Student: Which surface of the target does this nanobody cover?

Tutor: The target is a DarT domain-containing protein from Gammaproteobacteria. The covered patch combines a helical face, bearing charged and greasy side chains, with neighbouring loops and strands. All structures and binding changes here are computed, not measured in a lab.

Student: Here is the target: MRDALKKYNVGCLWHFTDKRNVESIKKHGLLSWRELQRIGLAPAVPGGNQWSHDADGLSGVDNYVHLSFNQDNPMLYVAKRDKRIVDHVWLQIDLSVIGAETRYTDNVANKADVQMLDNNSAVATIDFEALFKFLDFRVEGNQERKNAAAKSEILVPVMVGIDKIKGL

And here is the starting binder: QVQLVESGGGLVRPGGSLRLSCAASGSNFSRNVFGWYRQAPGKQRELVARIYTDGNTLYADSVKGRFTISRDNAKNAVYLQMNSLKPEDTAVYYCNAEDILKPENDYWGQGTQVTVSS

Predicted complex (target, then binder):
Amino acid sequence: MRDALKKYNVGCLWHFTDKRNVESIKKHGLLSWRELQRIGLAPAVPGGNQWSHDADGLSGVDNYVHLSFNQDNPMLYVAKRDKRIVDHVWLQIDLSVIGAETRYTDNVANKADVQMLDNNSAVATIDFEALFKFLDFRVEGNQERKNAAAKSEILVPVMVGIDKIKGL
Amino acid sequence: QVQLVESGGGLVRPGGSLRLSCAASGSNFSRNVFGWYRQAPGKQRELVARIYTDGNTLYADSVKGRFTISRDNAKNAVYLQMNSLKPEDTAVYYCNAEDILKPENDYWGQGTQVTVSS
């Protein structure tokens, strides 16, 4: 995965959250929803940890911190429309969070029947060209291709340590 | 199936120290998050400390600066160094393990008694 991202000059991954969660993230790192419940921490904004209770239909994804390849993930719009996020911030996440247990989706992780991909499957499946290259929307299908790619997610099990979050 | 065995509990005076050990077997040790929990009589089980696969740690506020969790992947062991012990630290201490890819099946040890008393 990191080698594929290097080809496209990708310097970091991204996580969006509500600004009200930043103090908790500074103290504890960026925790999955399941980890927050397990340790008895209540976030300032429920669902500000990327994954929402409203998406409970996806068993197992609540134990992952959800990251975006870029700042174009449409789930930010959905979160703001549903008033789960009021004032957002994009956190820059170090590429070193990518390890052997990292999982991926080629669609929004809360979609029914979405499958988690490992590193090798994700390198073969994720549309990196649509994520990171300019696509001319005058070419038929390029806008749809770009929009579909923007739904891709990186799933980091359990937590992202504060040492992996730039500027915090 | 993961088996967890705690040891190192005992009676200690206030201000004293103990080191708890948790031996893990039957699992991919490096893929587990480990934790120490404690339960005093008549109280709910509470988190004491967690250690993640990357070595990051988290502590309950009541033990910060006094307790240190660590792991040794070569020995398949987790430790809790408890310093400056207080009577309120008296409890049964439990080791917990969770596979980060299979979190629905967490595992618990039988516990070890820690008693802090004059």

Numbering runs straight along each chain, with no antibody scheme. Each mutant is built on and compared with the reference, the best design so far.

Binder I100, in CDR3, rests against target E101, P157 and V158, and its backbone hydrogen-bonds to N63. Would I100→V make the binder better?

Tutor: Probably not; predicted binding looks unchanged. Valine keeps the same contacts, so isoleucine's extra carbon seems dispensable. The reference keeps I100.

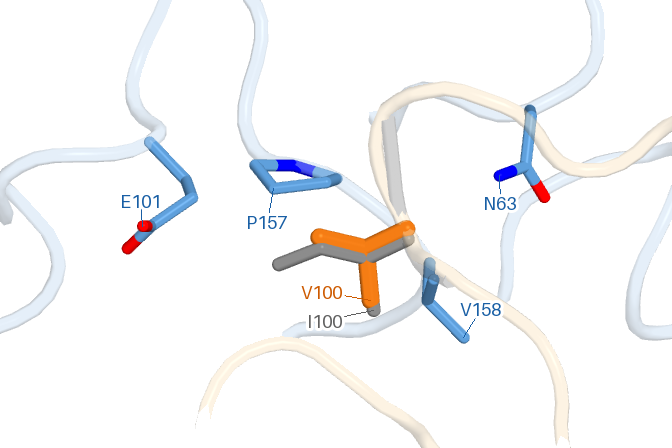
I100→V beside target N63, E101, P157 and V158, with the old side chain gray, the new one orange and target residues blue. In every panel, a dashed line is a polar contact in that particular model; a bond that most other predictions lack is treated as absent in the text.

Student: Binder R50, in CDR2, forms a salt bridge with target E35, while P103, in CDR3, touches target R34 and N63. With R50→N and P103→Q together, would the binder lose grip?

Tutor: Yes, its predicted grip would loosen greatly, and the model cannot place it reliably. Losing the charge pair or proline's stiffness could be responsible, but the paired edits hide which.

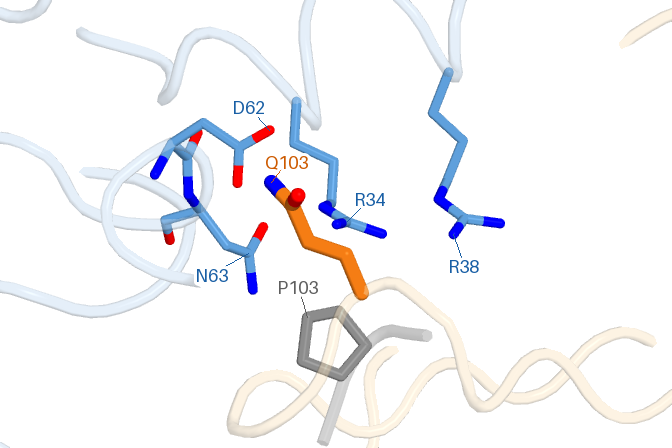
P103→Q, laid onto the earlier pose, near target R34, R38, D62 and N63.

Student: Binder I100 sits by target P157 and V158, and D106, also in CDR3, pairs with target R38. How do I100→Y and D106→Q change affinity?

Tutor: They probably lower it. Tyrosine keeps isoleucine's partners, but glutamine only grazes R38, and binder R31 and V33 lose their target contacts. Ring bulk, the missing salt bridge or both may be the cause.

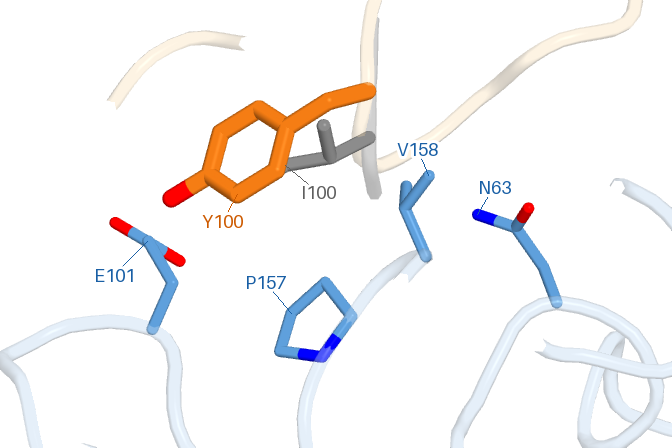
I100→Y beside target N63, E101, P157 and V158.

Student: Binder L101, next to I100 in CDR3, leans on target E101 and R103. Is I100→V with L101→Y expected to enhance or reduce affinity?

Tutor: It is expected to reduce it. Tyrosine hydrogen-bonds to both target residues, yet valine slips off target E101. Since I100→V alone is neutral, the large ring may fit poorly, at least beside valine.

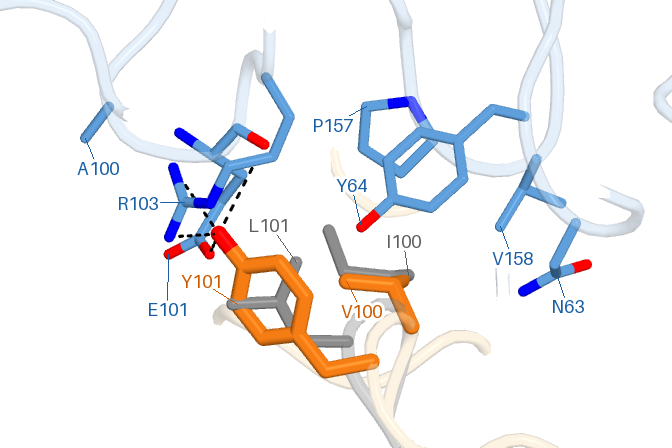
L101→Y and I100→V among target N63, Y64, A100, E101, R103, P157 and V158.

Student: Binder E98, in CDR3, forms a salt bridge with target R38 but also lies near the acidic E35. Would E98→D make the binder better?

Tutor: Probably, yes, by the prediction. Aspartate keeps the bridge and stands clear of E35 here, so a shorter acid may hold the attraction with less repulsion. Binder framework residue Y37 gains a hydrogen bond to the backbone of target R38, while binder D106 loses its bridge. This mutant becomes the reference.

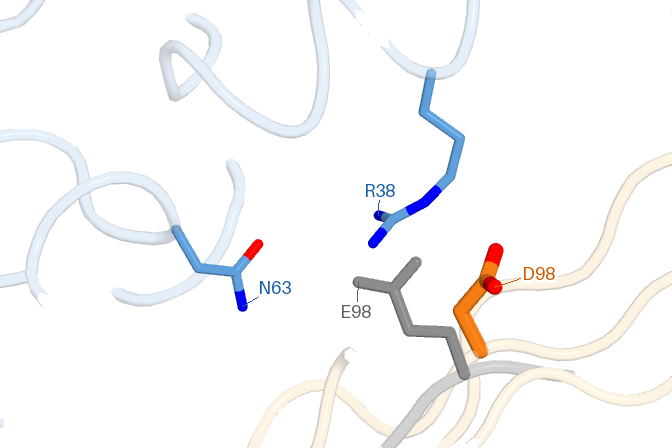
E98→D near target R38 and N63.

Student: Binder Y52, in CDR2, hydrogen-bonds to target E35 and lies against V158 and M159. If the Y52→L mutant were made, would it lose grip?

Tutor: Yes, the modelled grip would loosen sharply, with no dependable docking position. Leucine has neither the hydroxyl nor the flat ring, which probably let tyrosine serve an acid and a greasy patch at once.

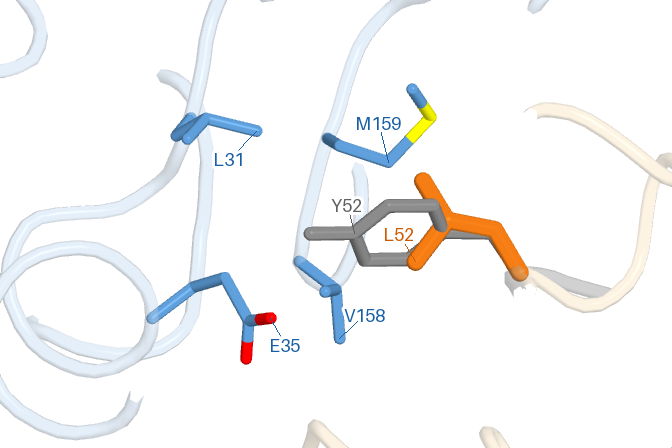
Y52→L, laid onto the earlier pose, near target L31, E35, V158 and M159.

Student: In this reference, binder R50 pairs with target E35, touches I39 and lies near the positive R38. How does R50→L change affinity?

Tutor: It probably lowers it. Leucine still touches I39 but cannot pair with E35, and binder L47 and L58 come off I39. Losing the salt bridge likely outweighs any relief from repulsion by R38.

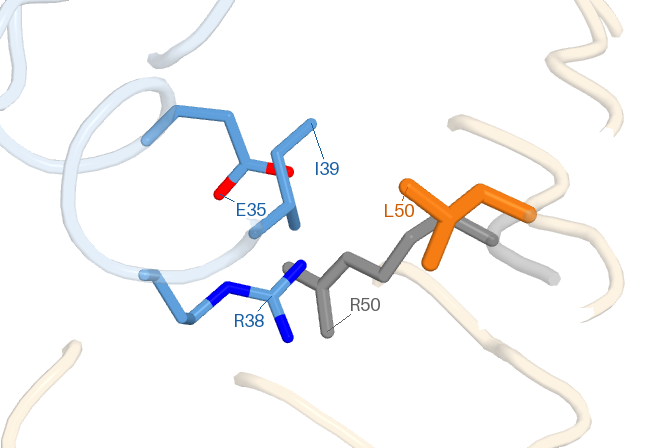
R50→L beside target E35, R38 and I39.

Student: Lysine would keep the charge that binder R50 offers target E35. Is R50→K expected to be enhancing or reducing?

Tutor: It is expected to reduce affinity. The bridge and the I39 contact survive, but binder Y37 loses its hydrogen bond and binder D98 sits near target E35. Charge alone seems insufficient; arginine's reach and broad tip may matter.

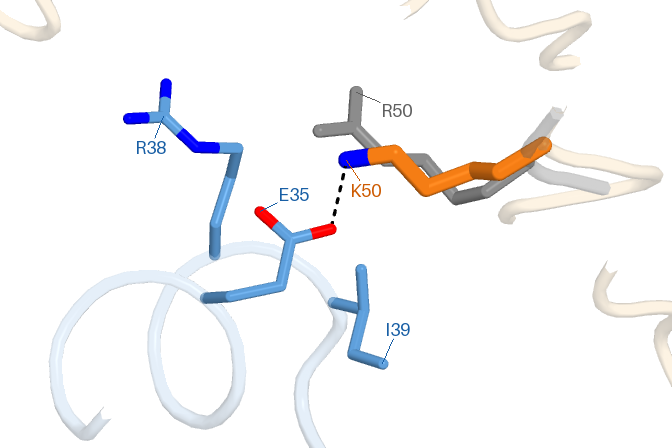
R50→K beside target E35, R38 and I39.

Student: Binder V33, in CDR1, touches target V158, as does Y52, which also bonds to E35. Would V33→P with Y52→W make the binder better?

Tutor: Probably not; predicted binding looks far worse. The binder shifts, and neither new residue holds a lasting contact. Tryptophan may be too large, or proline may distort CDR1.

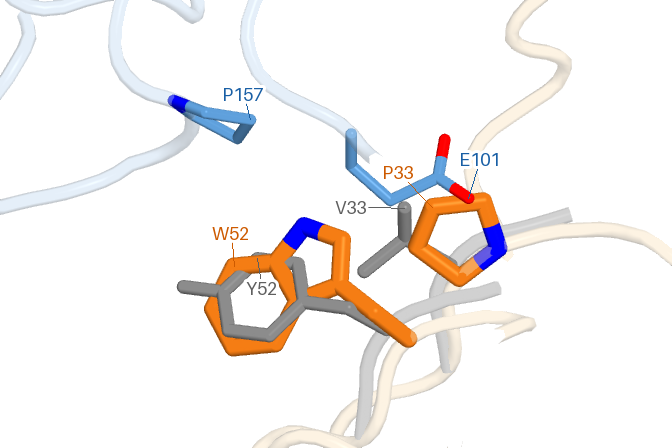
Y52→W and V33→P, with the old binder laid onto the new pose, near target E101 and P157.

Student: Binder L101 now touches only target E101. If the L101→H mutant were made, would it lose grip?

Tutor: No, its predicted grip would tighten. Histidine nestles against target Y64, E101 and R103 and hydrogen-bonds to each, while binder R31 gains a salt bridge with target E101. Tyrosine also made hydrogen bonds here, so histidine's compact size and bond to Y64 may be what suit this polar site. This mutant becomes the reference.

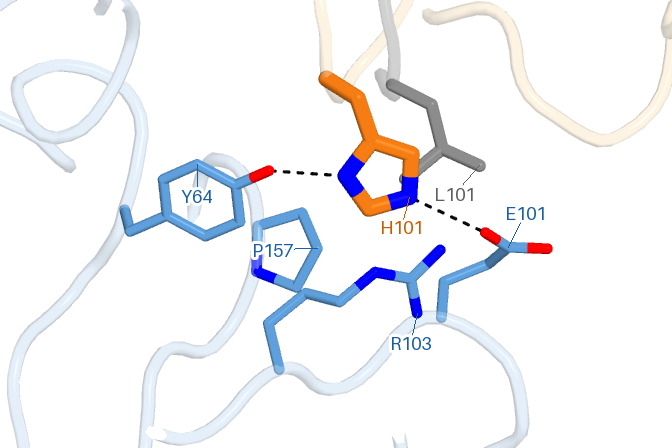
L101→H among target Y64, E101, R103 and P157.

Student: Binder P103 rests on target R34 and N63. How does P103→E change affinity?

Tutor: It probably lowers it. Despite the arginines in this region, glutamate finds no stable partner. Proline likely supplies both a snug surface and a helpful loop shape.

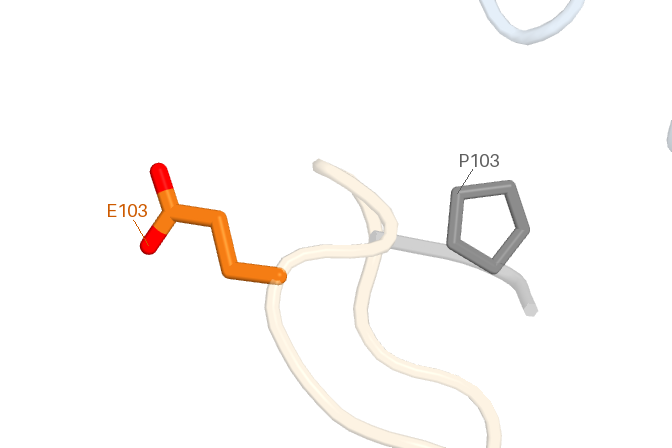
P103→E, with the old binder laid onto the new pose and no target residue close enough to draw.

Student: In CDR1, binder R31 pairs with target E101 but lies near R103, and V33 touches target V158. Is R31→T with V33→F expected to be enhancing or reducing?

Tutor: Neither; predicted affinity is about level. Threonine just brushes E101, losing both attraction and repulsion, and phenylalanine keeps the V158 contact. These positions may be tolerant, or the edits may cancel. Neither is kept.

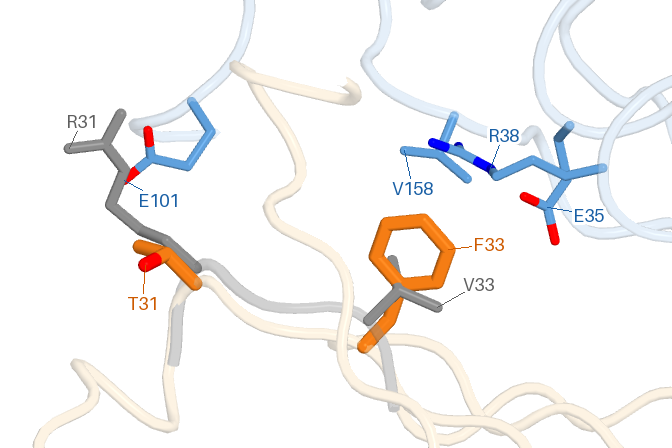
V33→F and R31→T near target E35, R38, E101 and V158.

Student: In CDR3, binder D99 only skims target N63, and D106 no longer has a steady partner. Would D99→S with D106→R make the binder better?

Tutor: Probably, yes; predicted binding improves. Serine still skims N63, while arginine lies against target R38 despite their like charges. Binder Y37 regains the backbone bond that lapsed with L101→H, and binder R50 is no longer close to R38. Arginines can stack, and shedding acids may help, but neither edit can be credited alone. Both enter the reference.

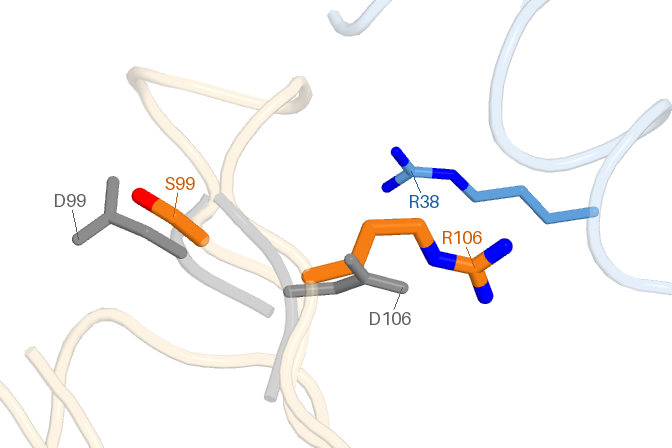
D106→R and D99→S with target R38.

Student: Binder Y52 still spans target E35, V158 and M159. Would Y52→L lose grip in this newer reference?

Tutor: Yes, the computed grip would loosen, though this time the binder stays docked. Leucine touches V158 and M159 but loses E35, suggesting that greasy contact does only part of tyrosine's job.

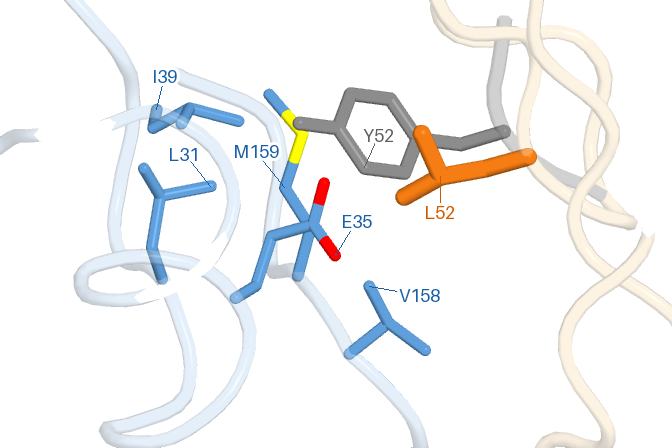
Y52→L near target L31, E35, I39, V158 and M159.

Student: Binder H101 hydrogen-bonds to target Y64, E101 and R103. How does H101→E change affinity?

Tutor: It probably lowers it. Those bonds vanish, as does the backbone bond from binder I100 to target N63. The new acid lies near the target's own E101, which likely repels it.

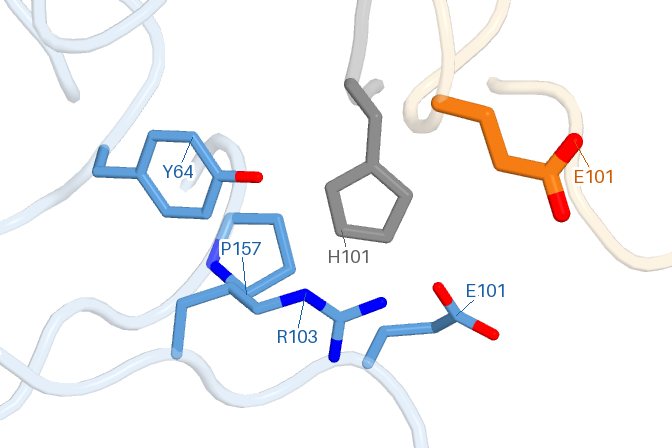
H101→E near target Y64, E101, R103 and P157.

Student: Binder I100 still rests on target E101, P157 and V158. Is I100→F expected to be enhancing or reducing?

Tutor: It is expected to reduce affinity greatly. Phenylalanine keeps the same partners, though binder H101 loses its hydrogen bond to target R103. The contacts hardly explain so large a drop. A ring may crowd the site, which would fit the tyrosine mutant too.

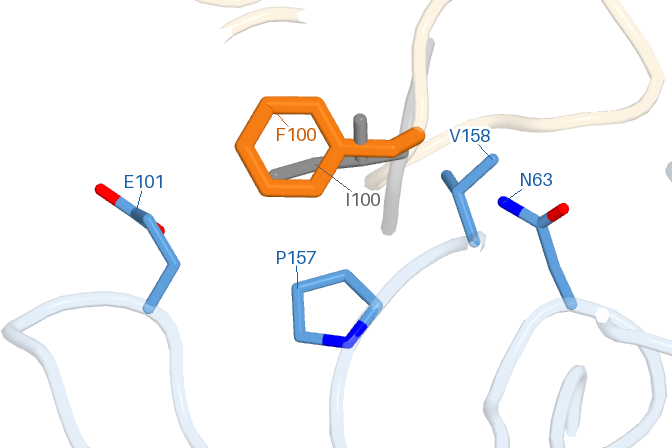
I100→F beside target N63, E101, P157 and V158.

Student: Binder R50 still pairs with target E35 and touches I39. Would R50→N by itself make the binder better?

Tutor: Probably not; predicted binding looks worse. Asparagine hydrogen-bonds to E35 but misses I39, and binder Y37 loses its backbone bond. A short, neutral side chain apparently cannot replace arginine's charge and reach.

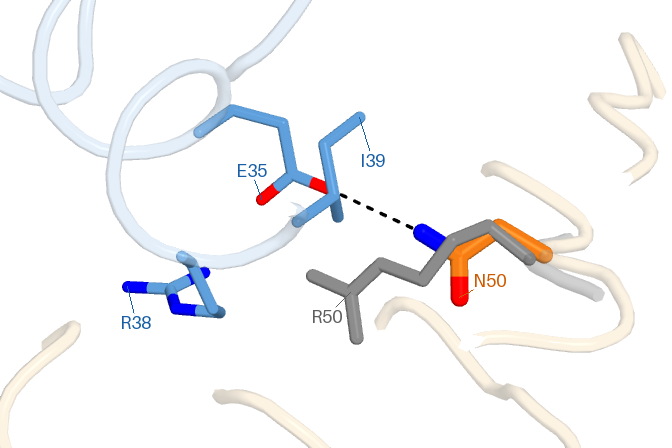
R50→N beside target E35, R38 and I39.

Student: Serine has a hydroxyl, like the one binder Y52 offers target E35. If the Y52→S mutant were made, would it lose grip?

Tutor: Yes, its predicted grip would loosen. Serine touches target M159 but loses E35 and V158. The hydroxyl probably needs the ring to carry it far enough.

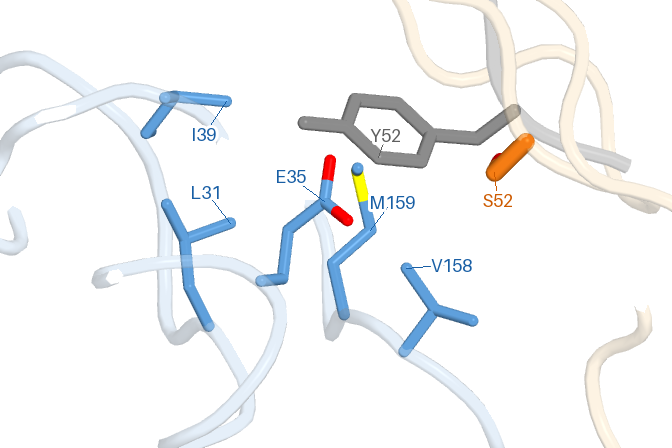
Y52→S near target L31, E35, I39, V158 and M159.

Student: Which design comes out best overall?

Tutor: The one carrying E98→D, D99→S, L101→H and D106→R. It is predicted to bind far better than the start, with a confidently modelled interface, though real binding is unknown.

Its sequence is: QVQLVESGGGLVRPGGSLRLSCAASGSNFSRNVFGWYRQAPGKQRELVARIYTDGNTLYADSVKGRFTISRDNAKNAVYLQMNSLKPEDTAVYYCNADSIHKPENRYWGQGTQVTVSS

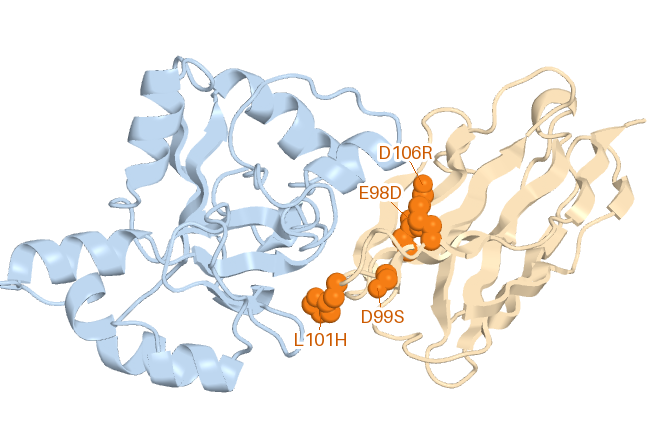
The whole final complex, with the target pale blue, the binder pale orange and side chains that differ from the start as orange spheres.

Student: So what does this target want from a binder?

Tutor: On the helical face, the predictions favor arginine at binder position 50, reaching target E35 and I39, and a short acid at 98 for target R38. They favor tyrosine at 52, linking E35 to the greasy V158 and M159.

Along CDR3, they favor isoleucine or valine at 100 against target P157 and V158, histidine at 101 among target Y64, E101 and R103, and proline at 103 by target R34 and N63. Serine at 99 and arginine at 106 are supported only as a pair, while binder positions 31 and 33 appear to leave some freedom.

The predictions argue against aromatic rings at binder position 100, acids at 101 or 103, and every replacement tried for R50 or Y52. Keeping a charge or adding hydrogen bonds seems to be enough only when the side chain's size and shape also fit.